User: The target is a RidA family protein from Parasphingopyxis.

Target sequence: MHLERVHVSDDAERQLGFSQAVKVGETLWVSGAVSWDENLNPLHVGDMVGQMRQIYGALGELLKRFDRGMDAIVKETVFATDLDLALKNTEVRRDFFPDDKFPASTWVEVKRLAHPDLLLEVEIVAQL

Starting nanobody, numbered sequentially: EVQLVESGGGLVQAGGSLRLSCVASGITLSSHFMAWYRQPPGNERDWVATIWSELTVYADSVKGRFTVSRDNAKNTLYLQMNSLEPEDTATYYCWDNKNNIWGQGTLVTVSS

Here is the predicted structure of the unmutated complex.
Amino acid sequence: MHLERVHVSDDAERQLGFSQAVKVGETLWVSGAVSWDENLNPLHVGDMVGQMRQIYGALGELLKRFDRGMDAIVKETVFATDLDLALKNTEVRRDFFPDDKFPASTWVEVKRLAHPDLLLEVEIVAQL
Amino acid sequence: EVQLVESGGGLVQAGGSLRLSCVASGITLSSHFMAWYRQPPGNERDWVATIWSELTVYADSVKGRFTVSRDNAKNTLYLQMNSLEPEDTATYYCWDNKNNIWGQGTLVTVSS
């Protein structure tokens, strides 16, 4: 079985000890996406909808590197620091999942994420 | 203007300690992804330690001897270096990932 590590920010990933994604056969295992720029500075601070759009947009850009769209996502897990706020804004996701082709989905509230300005984290598994 | 200025380098005997400071102006360091690097004489720049929010990570060669910390009130990044060895001799630089800026460096010489 061939294993390929996929990176977006090589220095940060090496220093913090993770890969953005790992491709194993035709399955893509993706680290939790959060709302930050390429320099790991949080974006859309205090703005749940903005963070959702940043996250799902970034996941879409990652999948484009494999000639796939958002419908390649088979499973997502959504971690939120304020689950009520996240659930009030789930309609935003319709802009990213055409024809209501949503993945299997788990939503949970967590005490905190890796950076205090991050409100949401989405990890996925995609079938390429 | 954004600037980082290192200080605290000098000559120290093996087994000794130094604390380096990196003072920032024009930016607030409170949660930035920042790192210490070092460049031994005649060699490439090596990563030493990273701080991001409250997470700290160290190169294996310094783990247990060096501690990175940040004082937000003083807008200053620190590197506490204990149990220094001659191979720690280098110019030490702080780096701010957000703005991709480096300080000018501070020389640490560890004598045997």

All structures and binding effects here are computed predictions, not measurements.

What does L55W+N97R do to the binder?

Reply: Binder L55 in CDR2 grazes target L16, while N97 in CDR3 rests against target N39 and hydrogen-bonds to its backbone. The mutant ranks higher and becomes the parent. W55 covers target L16 and A114, and R97 stays against N39 while forming a salt bridge with target D11. Added hydrophobic burial, the charge pair or both could be responsible.

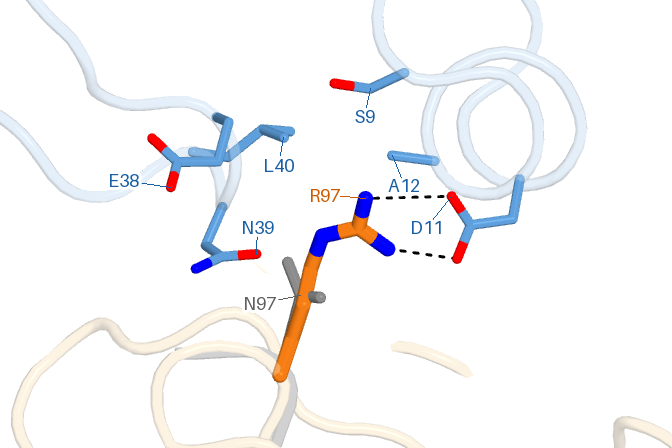
N97R near target D11 and N39, with the old side chain gray, the new one orange and target residues blue. The close-ups each come from a single predicted structure, whose polar contacts are dashed; the description keeps to bonds found in a majority of the models.

User: What about S31N+F33L?

Reply: Both sit in CDR1, S31 against target H115 and F33 against target A12, L16 and L40. The predicted effect is strongly negative, with no reliable binding pose. Leucine may fill that nonpolar patch less well than a ring, though S31N could also contribute.

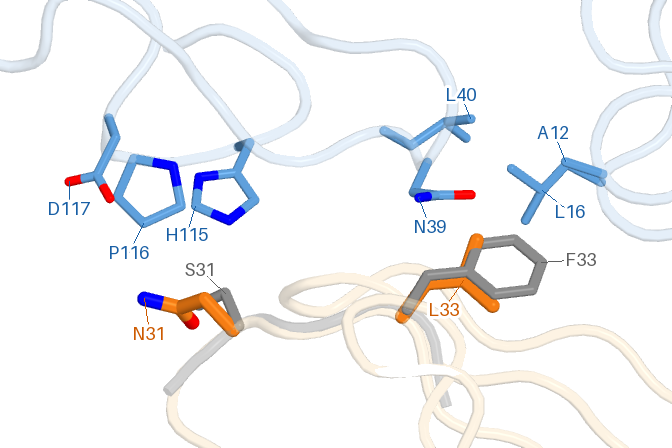
S31N+F33L with target A12, L16, L40 and H115.

User: And W52F+K98T?

Reply: Binder W52 in CDR2 nestles among target W36, L40, A114 and H115 and hydrogen-bonds to the L40 backbone. K98 in CDR3 touches target N41. This mutant ranks far lower, and its placement is uncertain. Phenylalanine is smaller and lacks the indole NH donor, a plausible cost that cannot be separated from K98T.

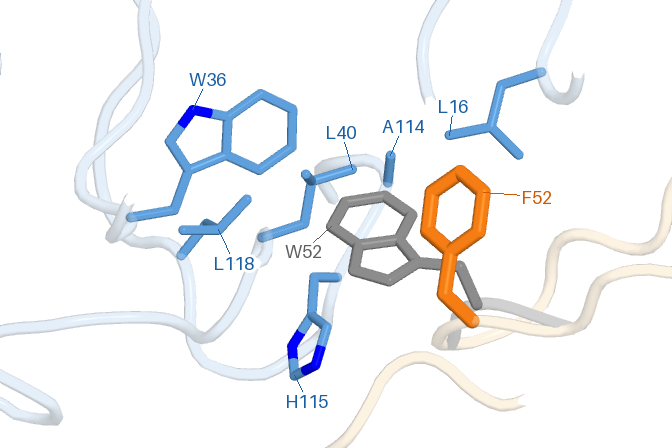
W52F laid onto the parent's pose, near target W36, L40 and H115.

User: How does T50S+W52D fare?

Reply: Binder T50 in CDR2 hydrogen-bonds to target Q15, and W52 occupies the patch around target W36 and L40. The pair ranks far below the parent, without a convincing complex. Burying a small, charged aspartate on a largely nonpolar surface is probably costly.

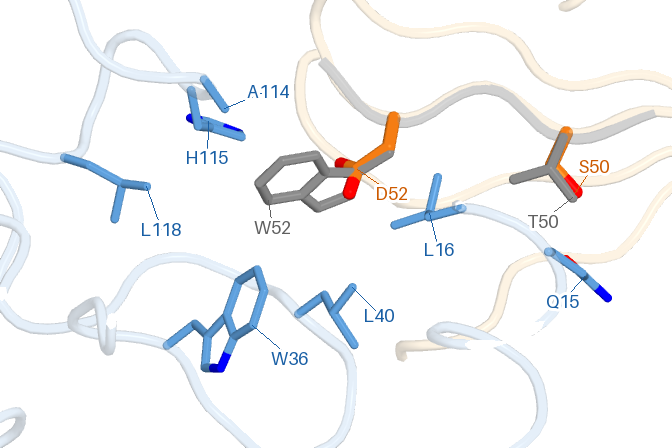
T50S+W52D laid onto the parent's pose, near target Q15, W36 and L40.

User: What happens with T50S+E54Y?

Reply: Binder T50 bonds to target Q15, and E54 in CDR2 forms a salt bridge with target R112. The predicted effect is about neutral, so the parent stays. S50 keeps the hydrogen bond, while Y54 lies across target R112, A114, H115 and P116. New packing may balance the lost charge pair, or the two changes may offset each other.

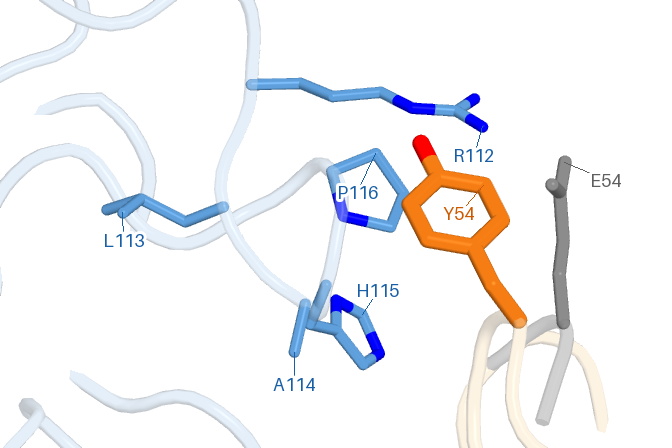
E54Y with target R112, A114, H115 and P116.

User: What about F33Y+K98N?

Reply: Binder F33 contacts target A12, L16 and L40, and K98 meets target N41. The ranking is much lower, and no dependable pose emerges. Tyrosine's hydroxyl may suit that nonpolar patch poorly, but shortening residue 98 could matter too.

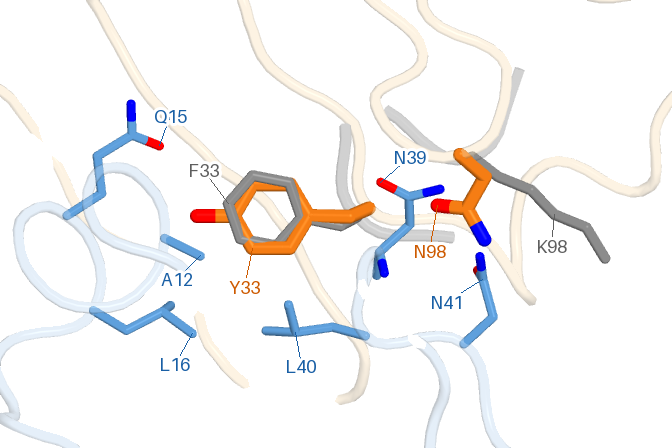
F33Y+K98N laid onto the parent's pose, near target A12, L16, L40 and N41.

User: And S53G+V57S?

Reply: In CDR2, S53 touches target H115 and bonds to the A114 backbone, while V57 leans on target Q15 and L16. The predicted effect is positive, and both changes join the parent. G53 makes only faint contact, whereas S57 hydrogen-bonds to the target Q15 backbone and stays against L16. The binder's S31 backbone also gains a bond to target H115. Glycine may let the loop settle while serine adds a polar anchor, though neither is tested alone.

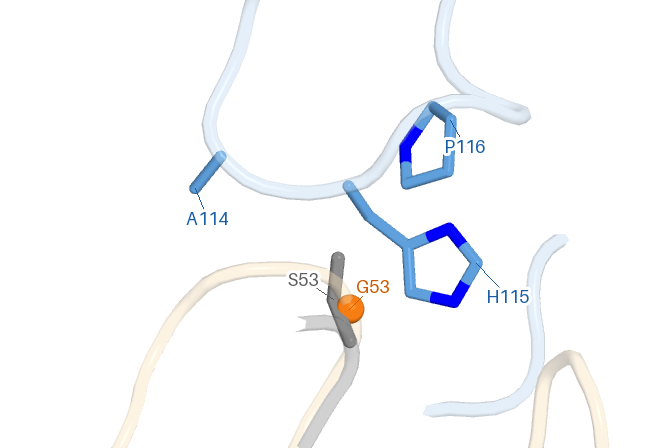
S53G beside target A114, H115 and P116.

User: What does W95F do?

Reply: Binder W95 in CDR3 only brushes target D11. The mutant ranks far lower and cannot be placed reliably. Its contacts do not explain this; perhaps tryptophan supports the binder's own loop structure.

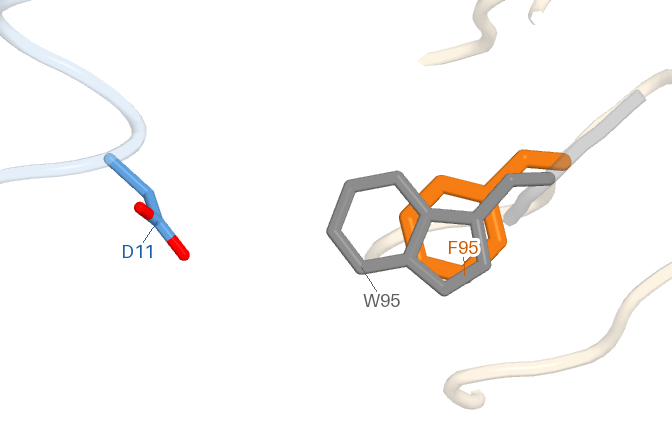
W95F near target D11.

User: How about G53L?

Reply: Binder G53 skims target A114, H115 and P116. Here the predicted effect is sharply negative, with no trustworthy pose. Leucine may crowd this target loop or disfavor a backbone shape that smaller residues allow.

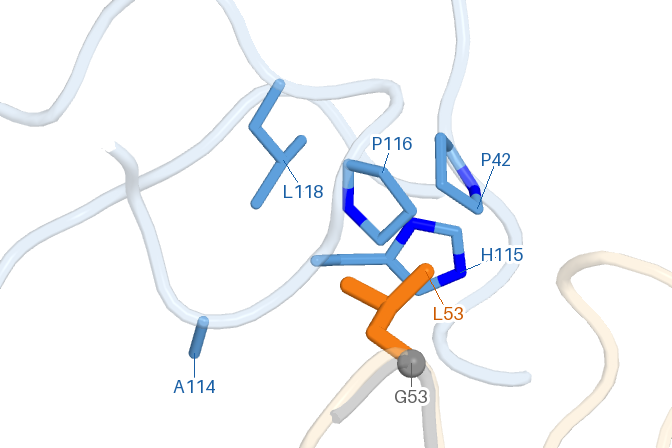
G53L laid onto the parent's pose, near target A114, H115 and P116.

User: And R97K?

Reply: Binder R97 pairs with target D11 and rests on N39. The ranking is essentially unchanged, and the parent keeps arginine. Lysine makes both contacts too, suggesting that positive charge matters more here than the exact side chain.

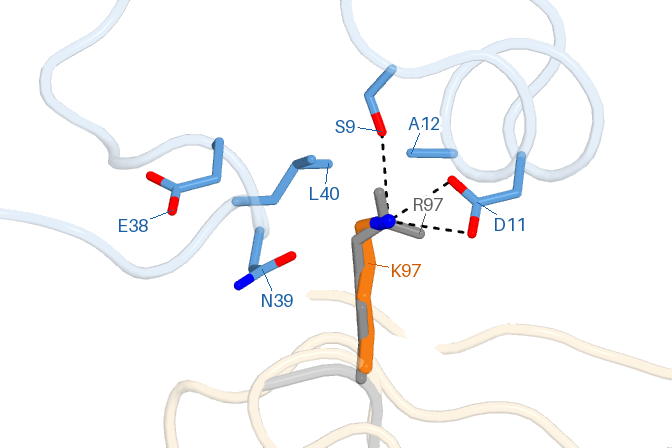
R97K with target D11 and N39.

User: What comes of W55I+S57H?

Reply: Binder W55 now lies against target L16 and F18 and bonds to the L16 backbone. S57 bonds to the target Q15 backbone and touches L16. Together the changes rank far lower. I55 reaches only target A114, while H57 contacts Q15 and L16 and takes over the L16 backbone bond. Losing the aromatic cover over L16 and F18 may be the cost, though the bulkier histidine could share the blame.

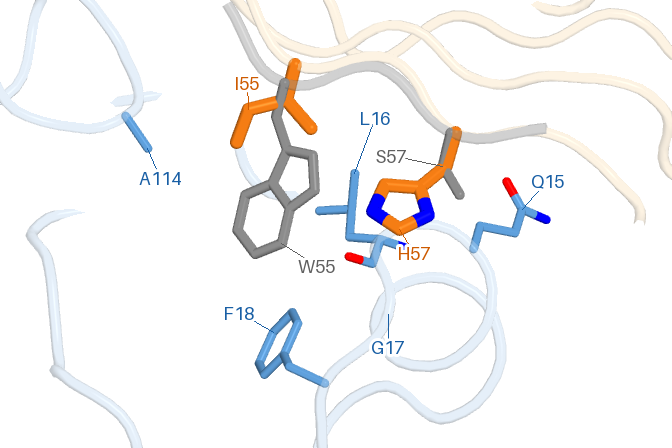
W55I+S57H with target Q15, L16, F18 and A114.

User: What about F33Q?

Reply: Binder F33 sits among target A12, Q15, L16 and L40. A large negative effect is predicted, and the binding geometry is unresolved. This single change shows that position 33 matters in itself, probably because flexible, polar glutamine cannot replace a hydrophobic ring.

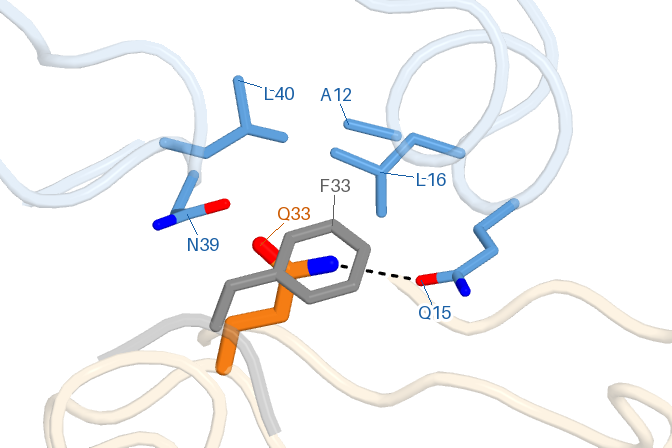
F33Q with target A12, Q15, L16 and L40.

User: How does W55Y compare?

Reply: Binder W55 spans target L16 and F18, with a hydrogen bond to the L16 backbone. Tyrosine ranks lower. It preserves both interactions with L16 but misses F18, and binder E54 loses its backbone bond to target A114. The larger ring system seems to fit this surface better.

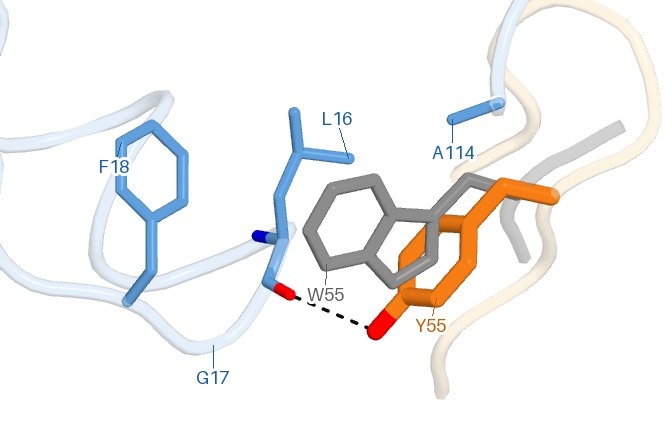
W55Y near target L16, F18 and A114.

User: And K98F?

Reply: Binder K98 lies against target N41. The predicted effect is negative. Phenylalanine still touches N41, so the contacts offer no clear explanation. Lysine may simply suit this polar neighborhood better.

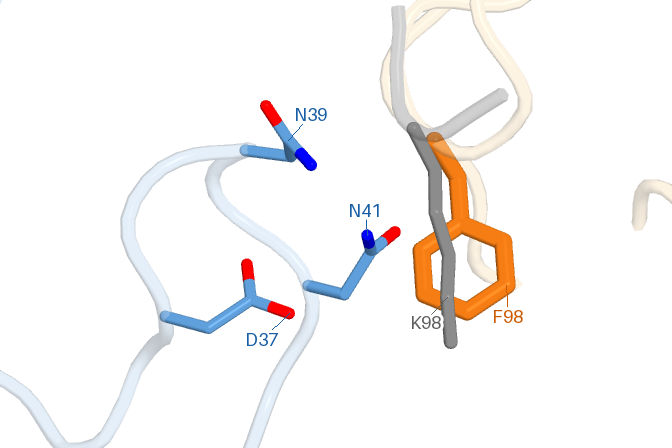
K98F with target D37, N39 and N41.

User: What does T50S+R97E do?

Reply: Binder T50 bonds to target Q15, while R97 pairs with target D11 and touches N39. This mutant ranks much lower. S50 retains its bond and E97 still meets N39, but the salt bridge is gone. Repulsion between glutamate and D11 is a likely cause, although T50S is not isolated.

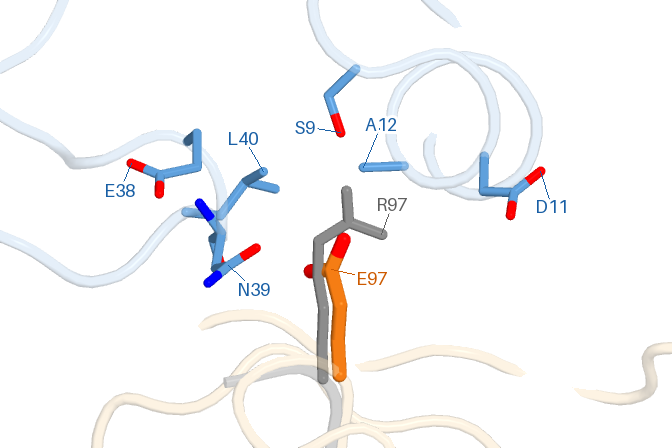
R97E near target D11 and N39.

User: How about S31D+F33R?

Reply: Binder S31 bonds through its backbone to target H115, and F33 contacts target A12, Q15, L16 and L40. The predicted effect is heavily negative, leaving no credible pose. Arginine would bring charge into a mostly hydrophobic patch, and aspartate may add its own penalty.

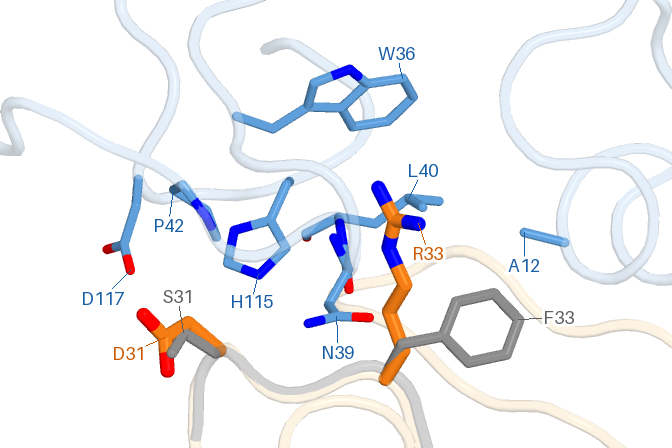
S31D+F33R laid onto the parent's pose, near target A12, L40 and H115.

User: And H32Y+A35F?

Reply: In CDR1, H32 lightly touches target N41, and A35 just reaches target Q15. The mutant ranks far lower, with no well-defined complex. Such faint contacts explain little, but the larger rings might crowd Q15 or disturb the binder's own packing.

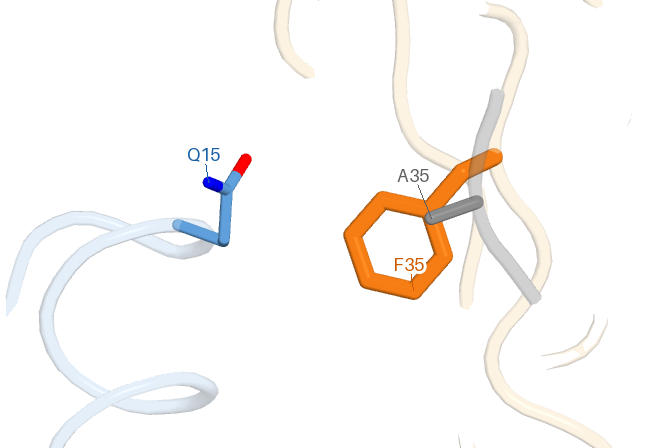
A35F beside target Q15.

User: What does E54Y do alone?

Reply: In this parent, binder E54 makes a backbone-to-backbone hydrogen bond with target A114 and has no salt bridge to R112. The mutant ranks far higher and becomes the parent. Y54 keeps that bond and spreads over target R112, A114, H115 and P116. Binder W52 regains contact with A114, although W55 loses its bond to target L16. The contrast with the neutral T50S+E54Y may arise because there is now no salt bridge to give up, because G53 and S57 reshape the loop, or because T50 is retained.

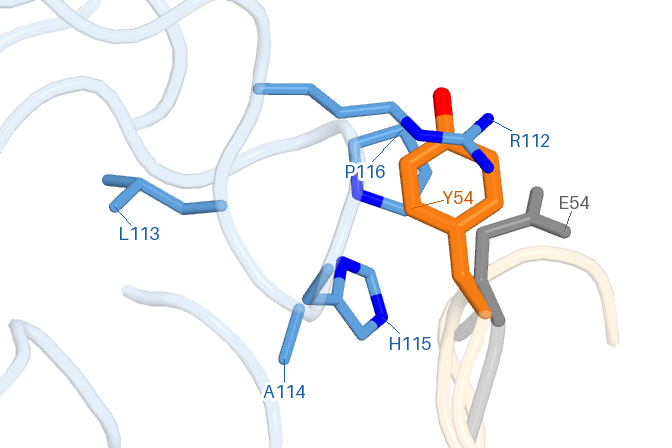
E54Y alongside target R112, A114, H115 and P116.

User: Which design is best overall?

Reply: The one carrying S53G+E54Y+L55W+V57S+N97R. It ranks far higher than the start, and its interface is predicted with confidence.

Its sequence: EVQLVESGGGLVQAGGSLRLSCVASGITLSSHFMAWYRQPPGNERDWVATIWGYWTSYADSVKGRFTVSRDNAKNTLYLQMNSLEPEDTATYYCWDRKNNIWGQGTLVTVSS

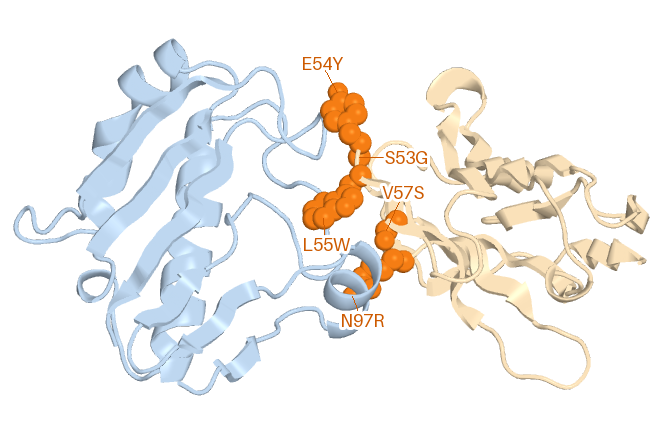
The final complex, with the target pale blue, the binder pale orange and side chains that differ from the start as orange spheres.

User: What does this target want from a binder?

Reply: The predictions favor aromatic side chains over its nonpolar patches. Binder F33 covers target A12, L16 and L40, and W52 fits among target W36, L40, A114, H115 and L118. Y54 lies along the target loop from R112 to P116, and W55 spans target L16 and F18.

Polar contacts surround these rings. Target Q15 makes hydrogen bonds with binder T50 and framework residues Y37 and W47, and through its backbone with S57. Target D11 favors a positive partner at binder position 97, either arginine or lysine.

The predictions also favor keeping binder position 53 small and retaining W95 and K98. They disfavor a polar residue at 33, a smaller ring at 55 and bulk at 53. On the weaker evidence of paired changes, they also argue against replacing W52, placing negative charge at 97, or enlarging 32 and 35 together.